# Side-Chain Changes at a Nanobody–Acylphosphatase Interface

A phenylalanine projecting from a β-strand marked the site examined on the target, acylphosphatase. Beside that strand lay a helical surface of mixed nonpolar and acidic residues. All complexes were modelled, and all binding outcomes were predicted from them rather than measured.

Target sequence: MTKALRINVTGRVQGVGFRYTAQQKASRLRLTGWVRNERDGSVEIRAEGEPEQLAALLDWLEAGGPPCSRISRIDHFPVEPQGTFSRFSVEY

Starting nanobody: QVQLVESGGGLVQAGGSLRLSCVVSGSISGRYTVGWYRQAPGKQRELVAAISDDGRIIYVDSVKGRFTISKDNAKKTVYLQMNSLKPEDTADYFCNLWYWRGILNDVWGQGTQVTVSS

Predicted starting complex, target first:
Amino acid sequence: MTKALRINVTGRVQGVGFRYTAQQKASRLRLTGWVRNERDGSVEIRAEGEPEQLAALLDWLEAGGPPCSRISRIDHFPVEPQGTFSRFSVEY
Amino acid sequence: QVQLVESGGGLVQAGGSLRLSCVVSGSISGRYTVGWYRQAPGKQRELVAAISDDGRIIYVDSVKGRFTISKDNAKKTVYLQMNSLKPEDTADYFCNLWYWRGILNDVWGQGTQVTVSS
């Protein structure tokens, strides 16, 4: 059953290749959605897919996420799946 | 096993306030988040605010500064204080408990209706 999460990641997460690396990880997990930089310096992710793959994405973030980033906080919450994404993309 | 019961909805004039309660019963294990969601007629259910087991809080932009989410662990209750209510806040309000590791095991309450008249 498809589920969706909105995830906000705080720390040294912009300007370090975070979005590209998150896109690659989410795509390997067969998740759809997007990742984008926020004006407050955080990174926002919307991910849709199977609960196991969503949990794997969260586990990866909790383990440190992209190698060059330093994550200080991860906030996440369920949202309704839109069902409109065909891939996981970087948004601006 | 886990059950959620919402209360506190009703009819209120614009500018008014309501406090919603979500009582959580049953055993909770692992990391989780409780969120308040709303659904207006003909629209998708959307997040309003959420609070994690470790106390982290998120609000959507449309309610920041007007709504406050909180919890009372002794009473196993999550509250949503809604101030400065607007007609566009009219919706069914639901609480949801989401387990980080409990795939397909999120839990919804039955909902409580909030109607804001102009």
């Amino acid at each position: 059953m498809t589920k969706a999460l909105r995830i906000n990641v705080t720390g040294r997460v912009q300007g370090v290749g975070f979005r590209y690396t998150a896109q690659q990880k989410a795509s390997r997990l067969r998740l759809t959605g997007w990742v984008r930089n926020e004006r407050d310096g955080s990174v926002e992710i919307r991910a849709e897919g199977e609960p196991e793959q969503l949990a794997a994405l969260l586990d990866w973030l909790e383990a440190g996420g992209p190698p060059c980033s330093r994550i200080s906080r991860i906030d996440h919450f369920p949202v309704e799946p839109q069902g409109t994404f065909s891939r996981f993309s970087v948004e601006y | 096993q886990v059950q959620l019961v919402e209360s506190g909805g009703g009819l209120v004039q614009a500018g008014g306030s309501l406090r919603l309660s979500c009582v959580v019963s049953g055993s909770i294990s692992g990391r989780y988040t409780v969120g308040w969601y709303r659904q207006a007629p003909g629209k998708q259910r959307e997040l309003v605010a959420a609070i994690s087991d470790d106390g982290r809080i998120i609000y959507v932009d449309s309610v920041k500064g007007r709504f406050t989410i909180s919890k009372d662990n002794a009473k196993k209750t999550v509250y949503l204080q809604m101030n400065s209510l607007k007609p566009e806040d009219t919706a069914d309000y639901f609480c949801n408990l989401w387990y980080w590791r409990g795939i397909l095991n999120d839990v919804w309450g039955q909902g409580t209706q909030v109607t804001v008249s102009s």

Numbering ran sequentially along each chain, without an antibody scheme. Initially, the binder's Leu47 and Ile58 lay against target Phe77, and its Tyr37 and Trp98 against target Pro78. Binder Arg31, Arg101 and Asp106 formed salt bridges with target Glu62, Asp59 and Lys3, respectively. Every change was made in the binder, and each mutant derived from the best design so far, the incumbent.

## 1. Leu104Ile

Leu104, in CDR3, rested against target Pro51. With isoleucine there, predicted binding held, and the starting design remained the incumbent. The new side chain also reached target Leu54 and Ala55, but this broader nonpolar contact brought no evident benefit.

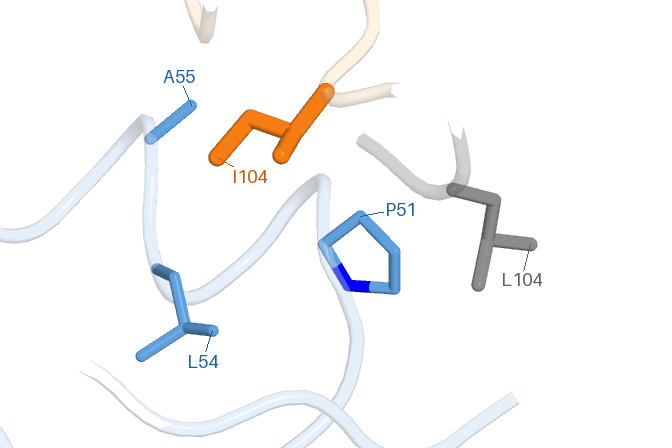
Leu104Ile by target Pro51, Leu54 and Ala55, with the old binder overlaid on the new pose (old side chain gray, new orange, target blue). Each close-up shows one of several predicted models, with close polar atoms joined by dashes; the text goes by what most predictions agree on, which may be fewer bonds.

## 2. Arg56Glu/Ile103Ser/Asp106Gly

Arg56 in CDR2 lay against the like-charged target Arg73; in CDR3, Ile103 grazed target Pro51 and Asp106 paired with target Lys3. The modelled complex suggested looser binding, and the mutant was discarded. It could not be placed reliably, so any benefit from reversing the charge near Arg73 remained unknown.

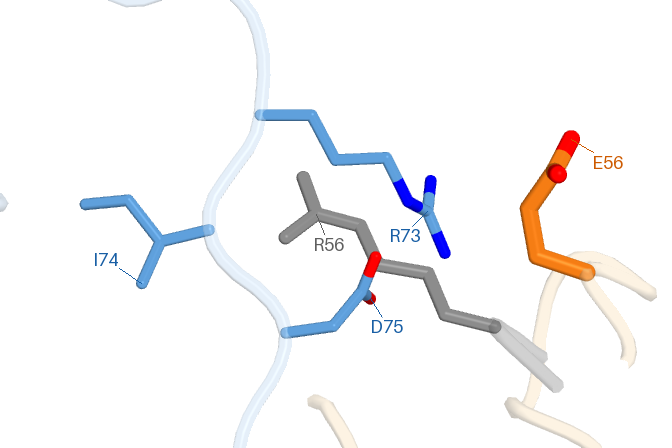
Arg56Glu with target Arg73, Ile74 and Asp75.

## 3. Ile103His

Ile103, only marginally in contact with target Pro51, was next changed alone. Histidine left predicted affinity as it was and was not retained. It brushed target Ala55, while binder Trp98 and Trp100 gained contact with target Phe77 and Ala55, respectively. Loss of the bridge from binder Arg101 to target Asp59 may have offset those gains.

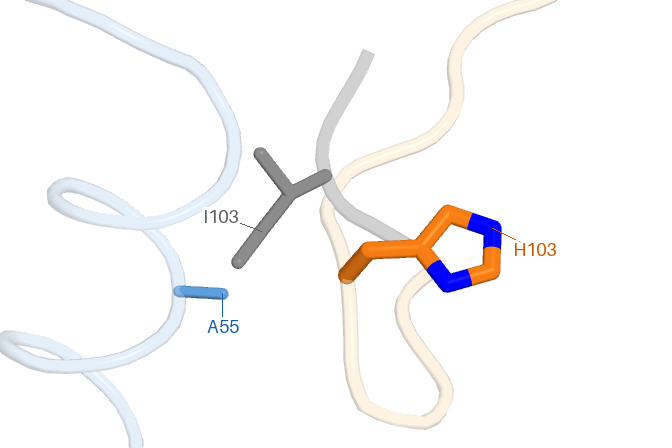
Ile103His by target Ala55, with the old binder overlaid on the new pose.

## 4. Ile103Leu

The same isoleucine, at the fringe of target Pro51, was exchanged for its isomer. In silico, affinity was unaltered, and the incumbent stood. Leucine found no lasting partner, suggesting that this position contributed little in the starting pose.

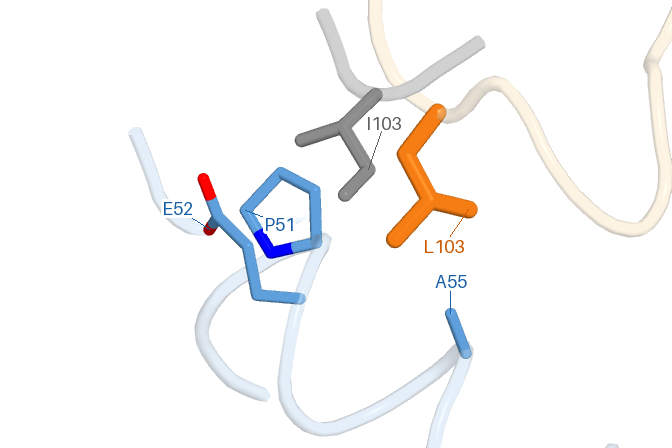
Ile103Leu with target Pro51, Glu52 and Ala55.

## 5. Ile58Lys/Arg101Lys

Ile58 in CDR2 touched target Phe77, and Arg101 in CDR3 paired with target Asp59. For this double change, predicted binding held, and neither lysine was kept. Binder Lys58 still met Phe77, plausibly through its methylene chain. Binder Lys101 made no steady contact, hinting that the salt bridge was dispensable here.

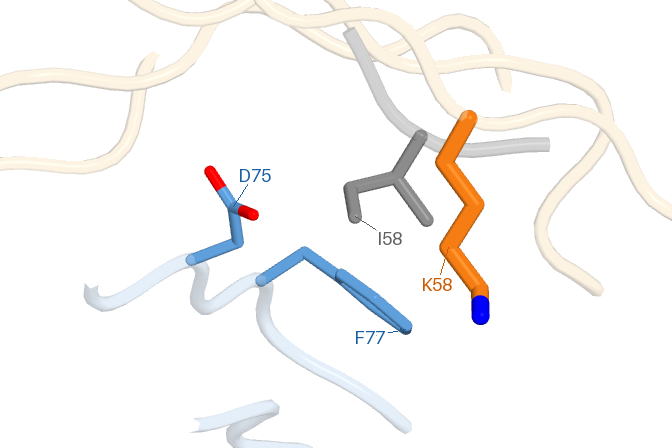
Ile58Lys with target Asp75 and Phe77.

## 6. Ile58His/Tyr99Lys

Ile58 lay against target Phe77, whereas Tyr99 in CDR3 had no consistent partner. The model suggested much tighter binding, and this mutant became the incumbent.

Binder His58 kept the Phe77 contact, and Lys99 only skimmed target His76. Elsewhere, binder Arg31 and Trp98 gained hydrogen bonds to the target backbone at Ile74 and His76, respectively, and Trp98 traded target Leu5 for Phe77. Better seating along the strand probably explained the gain, although neither change was tested alone.

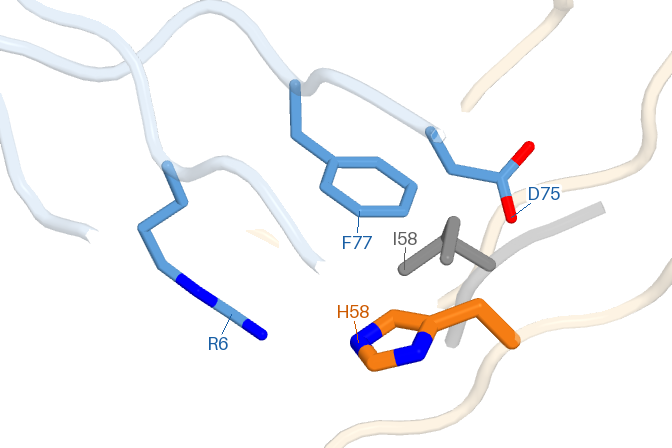
Ile58His with target Arg6, Asp75 and Phe77.

## 7. Arg31Lys/Trp100Leu/Leu104Val

Arg31 in CDR1 bonded to target Glu62 and the Ile74 backbone. In CDR3, Trp100 covered target Leu58, Glu62, Ile74 and His76, and Leu104 met target Pro51. The changes greatly weakened predicted affinity and were dropped. No dependable pose emerged; the smaller side chains may together have filled the interface poorly.

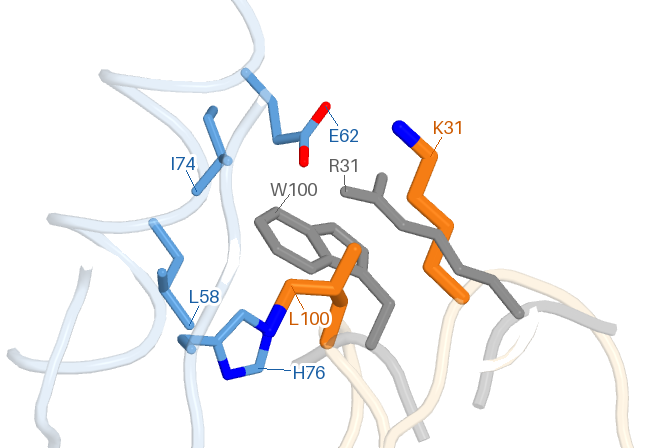
Trp100Leu and Arg31Lys with target Leu58, Glu62, Ile74 and His76.

## 8. His58Tyr/Arg101Tyr/Leu104Val

His58, Arg101 and Leu104 contacted target Phe77, Asp59 and Pro51, respectively. In silico, affinity fell sharply, and the incumbent stayed.

In a shifted pose, binder Tyr58 touched Phe77 and hydrogen-bonded to target Arg6, while Val104 settled on the target helix with a backbone hydrogen bond to Pro51. However, binder Tyr101 was disengaged, and Arg31 and Trp100 both left target Ile74. The new contacts apparently did not compensate for those lost.

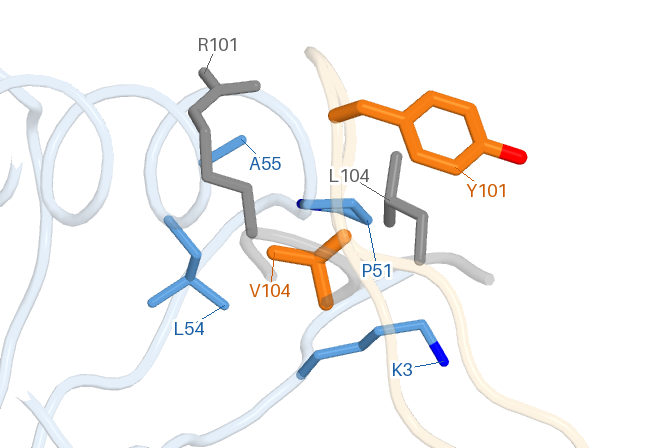
Leu104Val and Arg101Tyr with target Lys3, Pro51, Leu54 and Ala55, the old binder overlaid on the new pose.

## 9. Arg31Ile/Arg101Lys/Ile103Val

Arg31 engaged target Glu62 and Ile74, Arg101 engaged target Asp59, and Ile103 now nestled among target Lys3, Leu5, Pro51, Leu54 and Ala55. Here predicted binding worsened greatly, and the mutant was rejected. None of the replacements held a steady contact, the pose moved, and binder Trp98 lost target Phe77 and its hydrogen bond to His76. The disruption therefore seemed to spread beyond the changed positions.

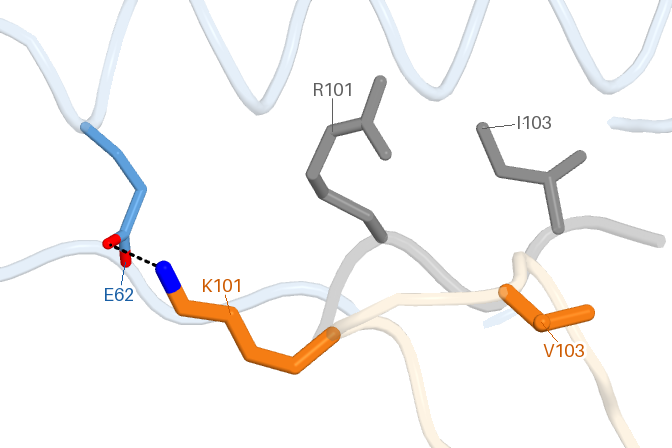
Ile103Val and Arg101Lys with target Glu62, the old binder overlaid on the new pose.

## 10. Arg31Tyr/Trp98Met/Arg101Val

Arg31 and Arg101 paired with target Glu62 and Asp59, while Trp98 in CDR3 spanned target His76 to Pro78. Modelling suggested far looser binding, and nothing was carried forward. The pose was too uncertain to assign a cause, although methionine lacks the indole hydrogen-bond donor, and neither tyrosine nor valine supplies a positive charge.

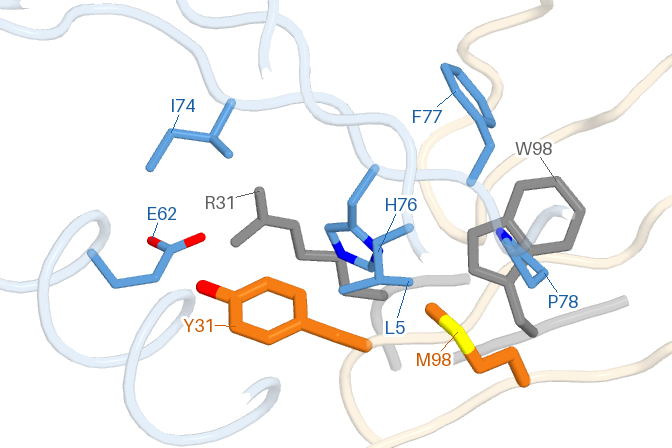
Trp98Met and Arg31Tyr with target Leu5, Glu62, Ile74, His76, Phe77 and Pro78.

## 11. Asp53Ser/His58Val/Arg101Gly

Asp53 in CDR2 had no regular partner, His58 touched target Phe77, and Arg101 paired with target Asp59. This combination markedly weakened predicted affinity and was set aside.

Binder Val58 still met Phe77, but Ser53 and Gly101 made no stable contacts. Binder Ser52 and Asp54 gained polar bonds to target Arg73, whereas Trp100 lost target Leu58 and Ile103 lost target Pro51. A poorer hold on the helix, removal of the histidine, or both may have been responsible.

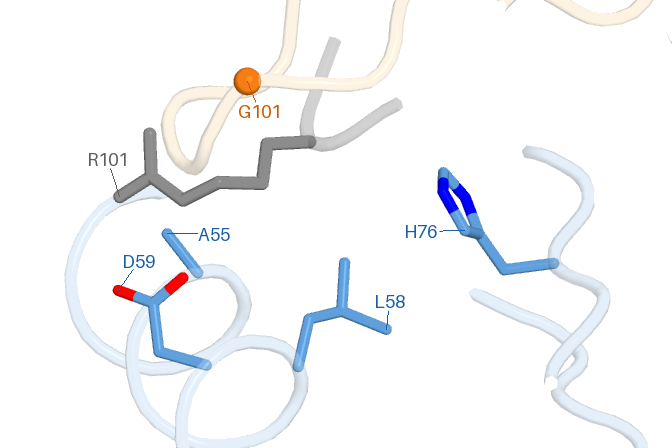
Arg101Gly with target Ala55, Leu58, Asp59 and His76.

## 12. Ser52Ile

Ser52 in CDR2 made no persistent contact with the target. In silico, isoleucine raised affinity, giving a new incumbent.

The larger side chain lay against target Asp75. Binder Arg31 gained a salt bridge to that aspartate, and the backbone of binder Arg101 hydrogen-bonded to target His76. This isolated change probably filled unused space and steadied the polar contacts along the strand.

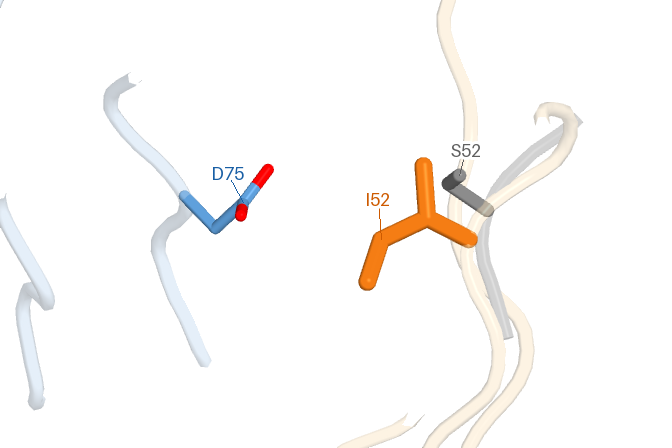
Ser52Ile with target Asp75.

## 13. Ile28Pro/Asn96Ser/Arg101Lys

Ile28 in CDR1 had no steady partner, and Asn96 in CDR3 grazed target Pro78. Arg101 contacted target Leu58, Asp59 and His76. With these changes predicted binding improved, and all were carried forward.

Binder Lys101 bridged both target Asp59 and Glu62 while still touching Leu58. The backbone of binder Gly102 took over the bond to target His76, and Asn105 reached target Pro78. Binder Pro28 and Ser96 made no lasting contacts but may have shaped their loops. Lysine alone could not be credited, having failed to engage in mutants 5 and 9.

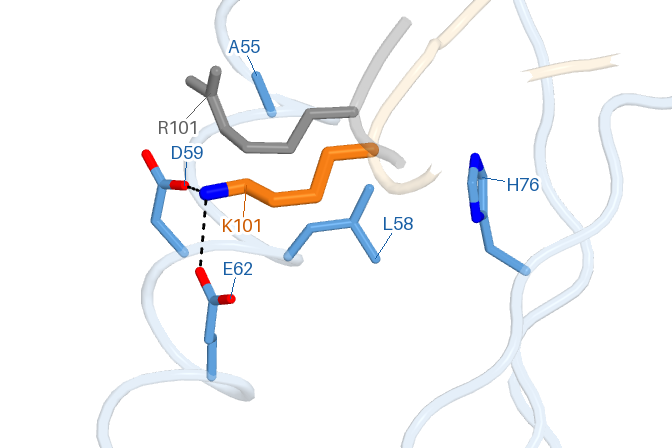
Arg101Lys with target Ala55, Leu58, Asp59, Glu62 and His76.

## 14. His58Met/Ile103Tyr

His58 rested on target Phe77, and Ile103 on target Lys3, Pro51, Leu54 and Ala55. The modelled complex suggested much looser binding, so the incumbent remained. Binder Met58 kept Phe77, and Tyr103 met target Leu5, Pro51 and Leu54. These modest differences did not explain so large a loss.

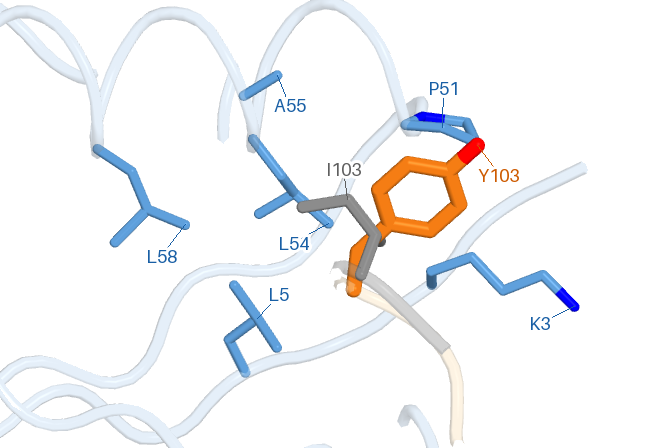
Ile103Tyr with target Lys3, Leu5, Pro51, Leu54, Ala55 and Leu58.

## 15. Ala50Thr

Ala50 in CDR2 sat against target Phe77. This single change severely weakened predicted affinity and was rejected. Threonine still touched the ring, but binder Trp100 lost its hydrogen bond to target Glu62, and Lys101 left target Leu58. A branched, more polar side chain probably fitted poorly beside Phe77 and disturbed the seating of CDR3.

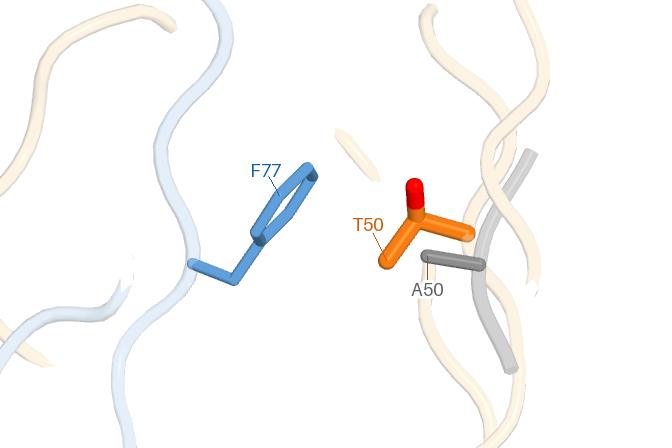
Ala50Thr with target Phe77.

## 16. His58Phe/Lys101Leu

His58 touched target Phe77, while Lys101 engaged target Leu58, Asp59 and Glu62. In silico, affinity declined, and the mutant was not kept.

Binder Phe58 preserved the ring contact, but Leu101 found no stable partner. Binder Arg31 lost its bonds to target Ile74 and Asp75, and Trp100 its bond to target Glu62. These losses apparently outweighed the gains, which included a salt bridge from binder Arg45 to target Glu80.

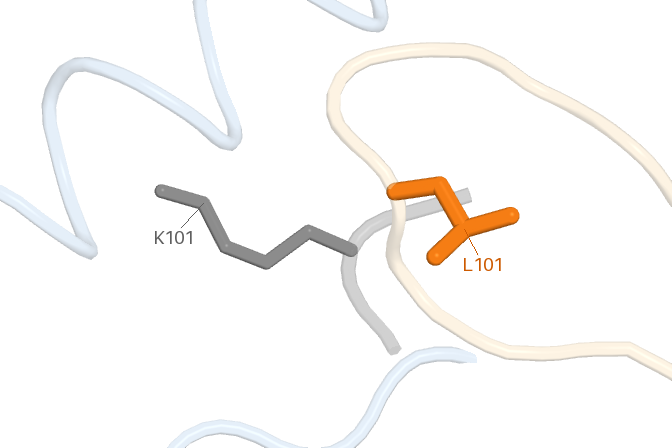
Lys101Leu, with the old binder overlaid on the new pose and no target residue near enough to draw.

## 17. Arg31Phe/Arg56Pro/Asn105Gly

Both arginines paired with target Asp75 near target Arg73, and Arg31 also bonded to the target's Ile74 backbone. Asn105 in CDR3 touched target Pro78. For this mutant, predicted binding worsened greatly, and the incumbent stood.

Binder Pro56 touched Arg73, but Phe31 and Gly105 were disengaged, and Gly102 lost its bond to target His76. Relieving charge repulsion seemingly counted for less than the contacts surrendered.

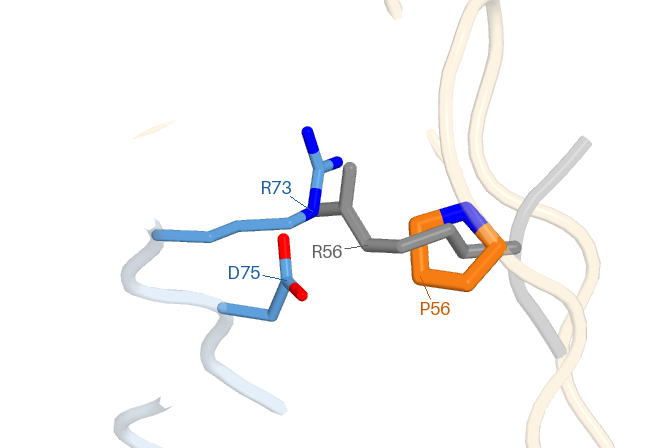
Arg56Pro with target Arg73 and Asp75.

## 18. Gly102Met

Gly102 in CDR3 hydrogen-bonded through its backbone to target His76. The model suggested unchanged binding, and glycine was retained. Methionine preserved the bond, as might be expected of a main-chain interaction, and binder Ile103 regained target Leu5 without evident benefit.

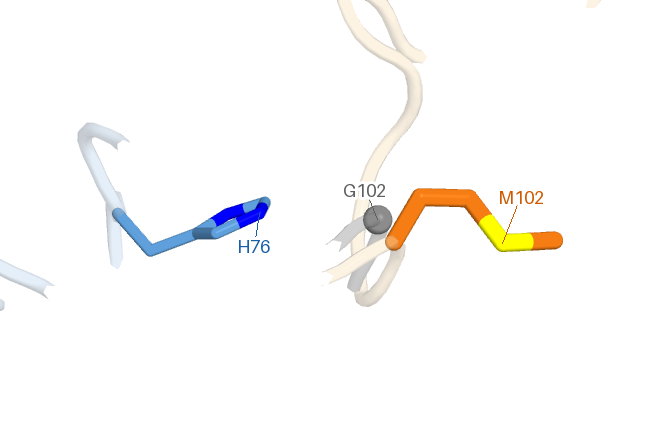
Gly102Met with target His76.

## 19. Lys99Tyr/Trp100Thr/Lys101Asp

Lys99 skimmed target His76, Trp100 covered target Ile74 to His76 and bonded to Glu62, and Lys101 bridged target Asp59 and Glu62. The changes left predicted affinity about as it was and were not adopted.

Binder Tyr99 and Thr100 only brushed His76, Asp101 had no steady partner, and Arg31 lost its bonds to the strand. Meanwhile, binder Ile52 reached target Phe77, and Ile103 gained target Leu58 and a backbone hydrogen bond to His76. This rearrangement may have compensated, though the contacts did not fully explain such tolerance.

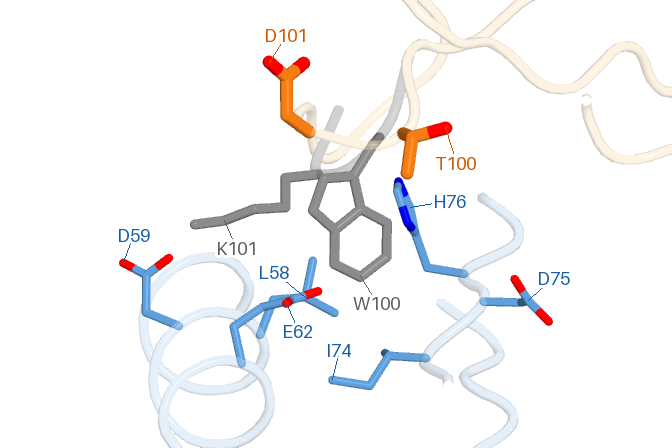
Trp100Thr and Lys101Asp with target Leu58, Asp59, Glu62, Ile74, Asp75 and His76.

## What the predictions favored

The best design was mutant 13, which carried Ile28Pro/Ser52Ile/Ile58His/Asn96Ser/Tyr99Lys/Arg101Lys. Its interface was modelled with confidence, and it was predicted to bind far better than the starting nanobody.

Final sequence: QVQLVESGGGLVQAGGSLRLSCVVSGSPSGRYTVGWYRQAPGKQRELVAAIIDDGRIHYVDSVKGRFTISKDNAKKTVYLQMNSLKPEDTADYFCSLWKWKGILNDVWGQGTQVTVSS

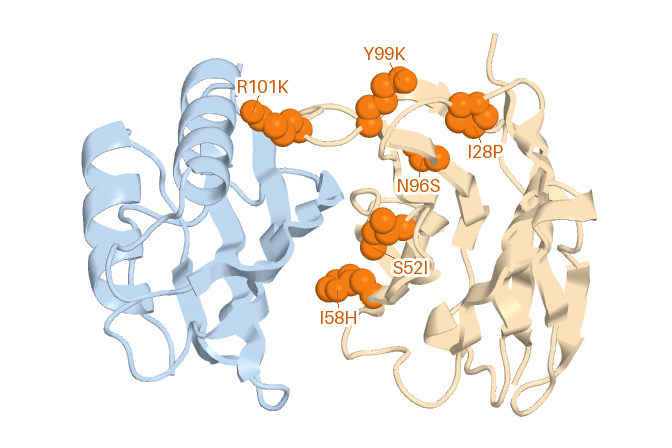
The whole final complex, with the target pale blue, the binder pale orange and side chains differing from the start as orange spheres.

The predictions favored a binder seated closely along the target strand from Arg73 to Pro78. Binder Leu47, a small Ala50, His58 and Trp98 surrounded target Phe77, and a larger nonpolar side chain, Ile52, lay against target Asp75. Binder Arg31, Tyr37 and Trp98 supplied hydrogen bonds to the strand's backbone. Every mutant that replaced Arg31 or His58 fared worse, although each also carried other changes.

On the target helix, the favored design placed binder Lys101 by the acidic residues and Ile103 on the nonpolar patch, with Trp100 linking helix and strand. This arrangement appeared more negotiable, since one mutant replaced both Trp100 and Lys101 without predicted cost.

The predictions argued against threonine at binder position 50, against combinations removing Arg31 or His58, and against changes that bought peripheral contacts at the expense of hydrogen bonding along the target strand.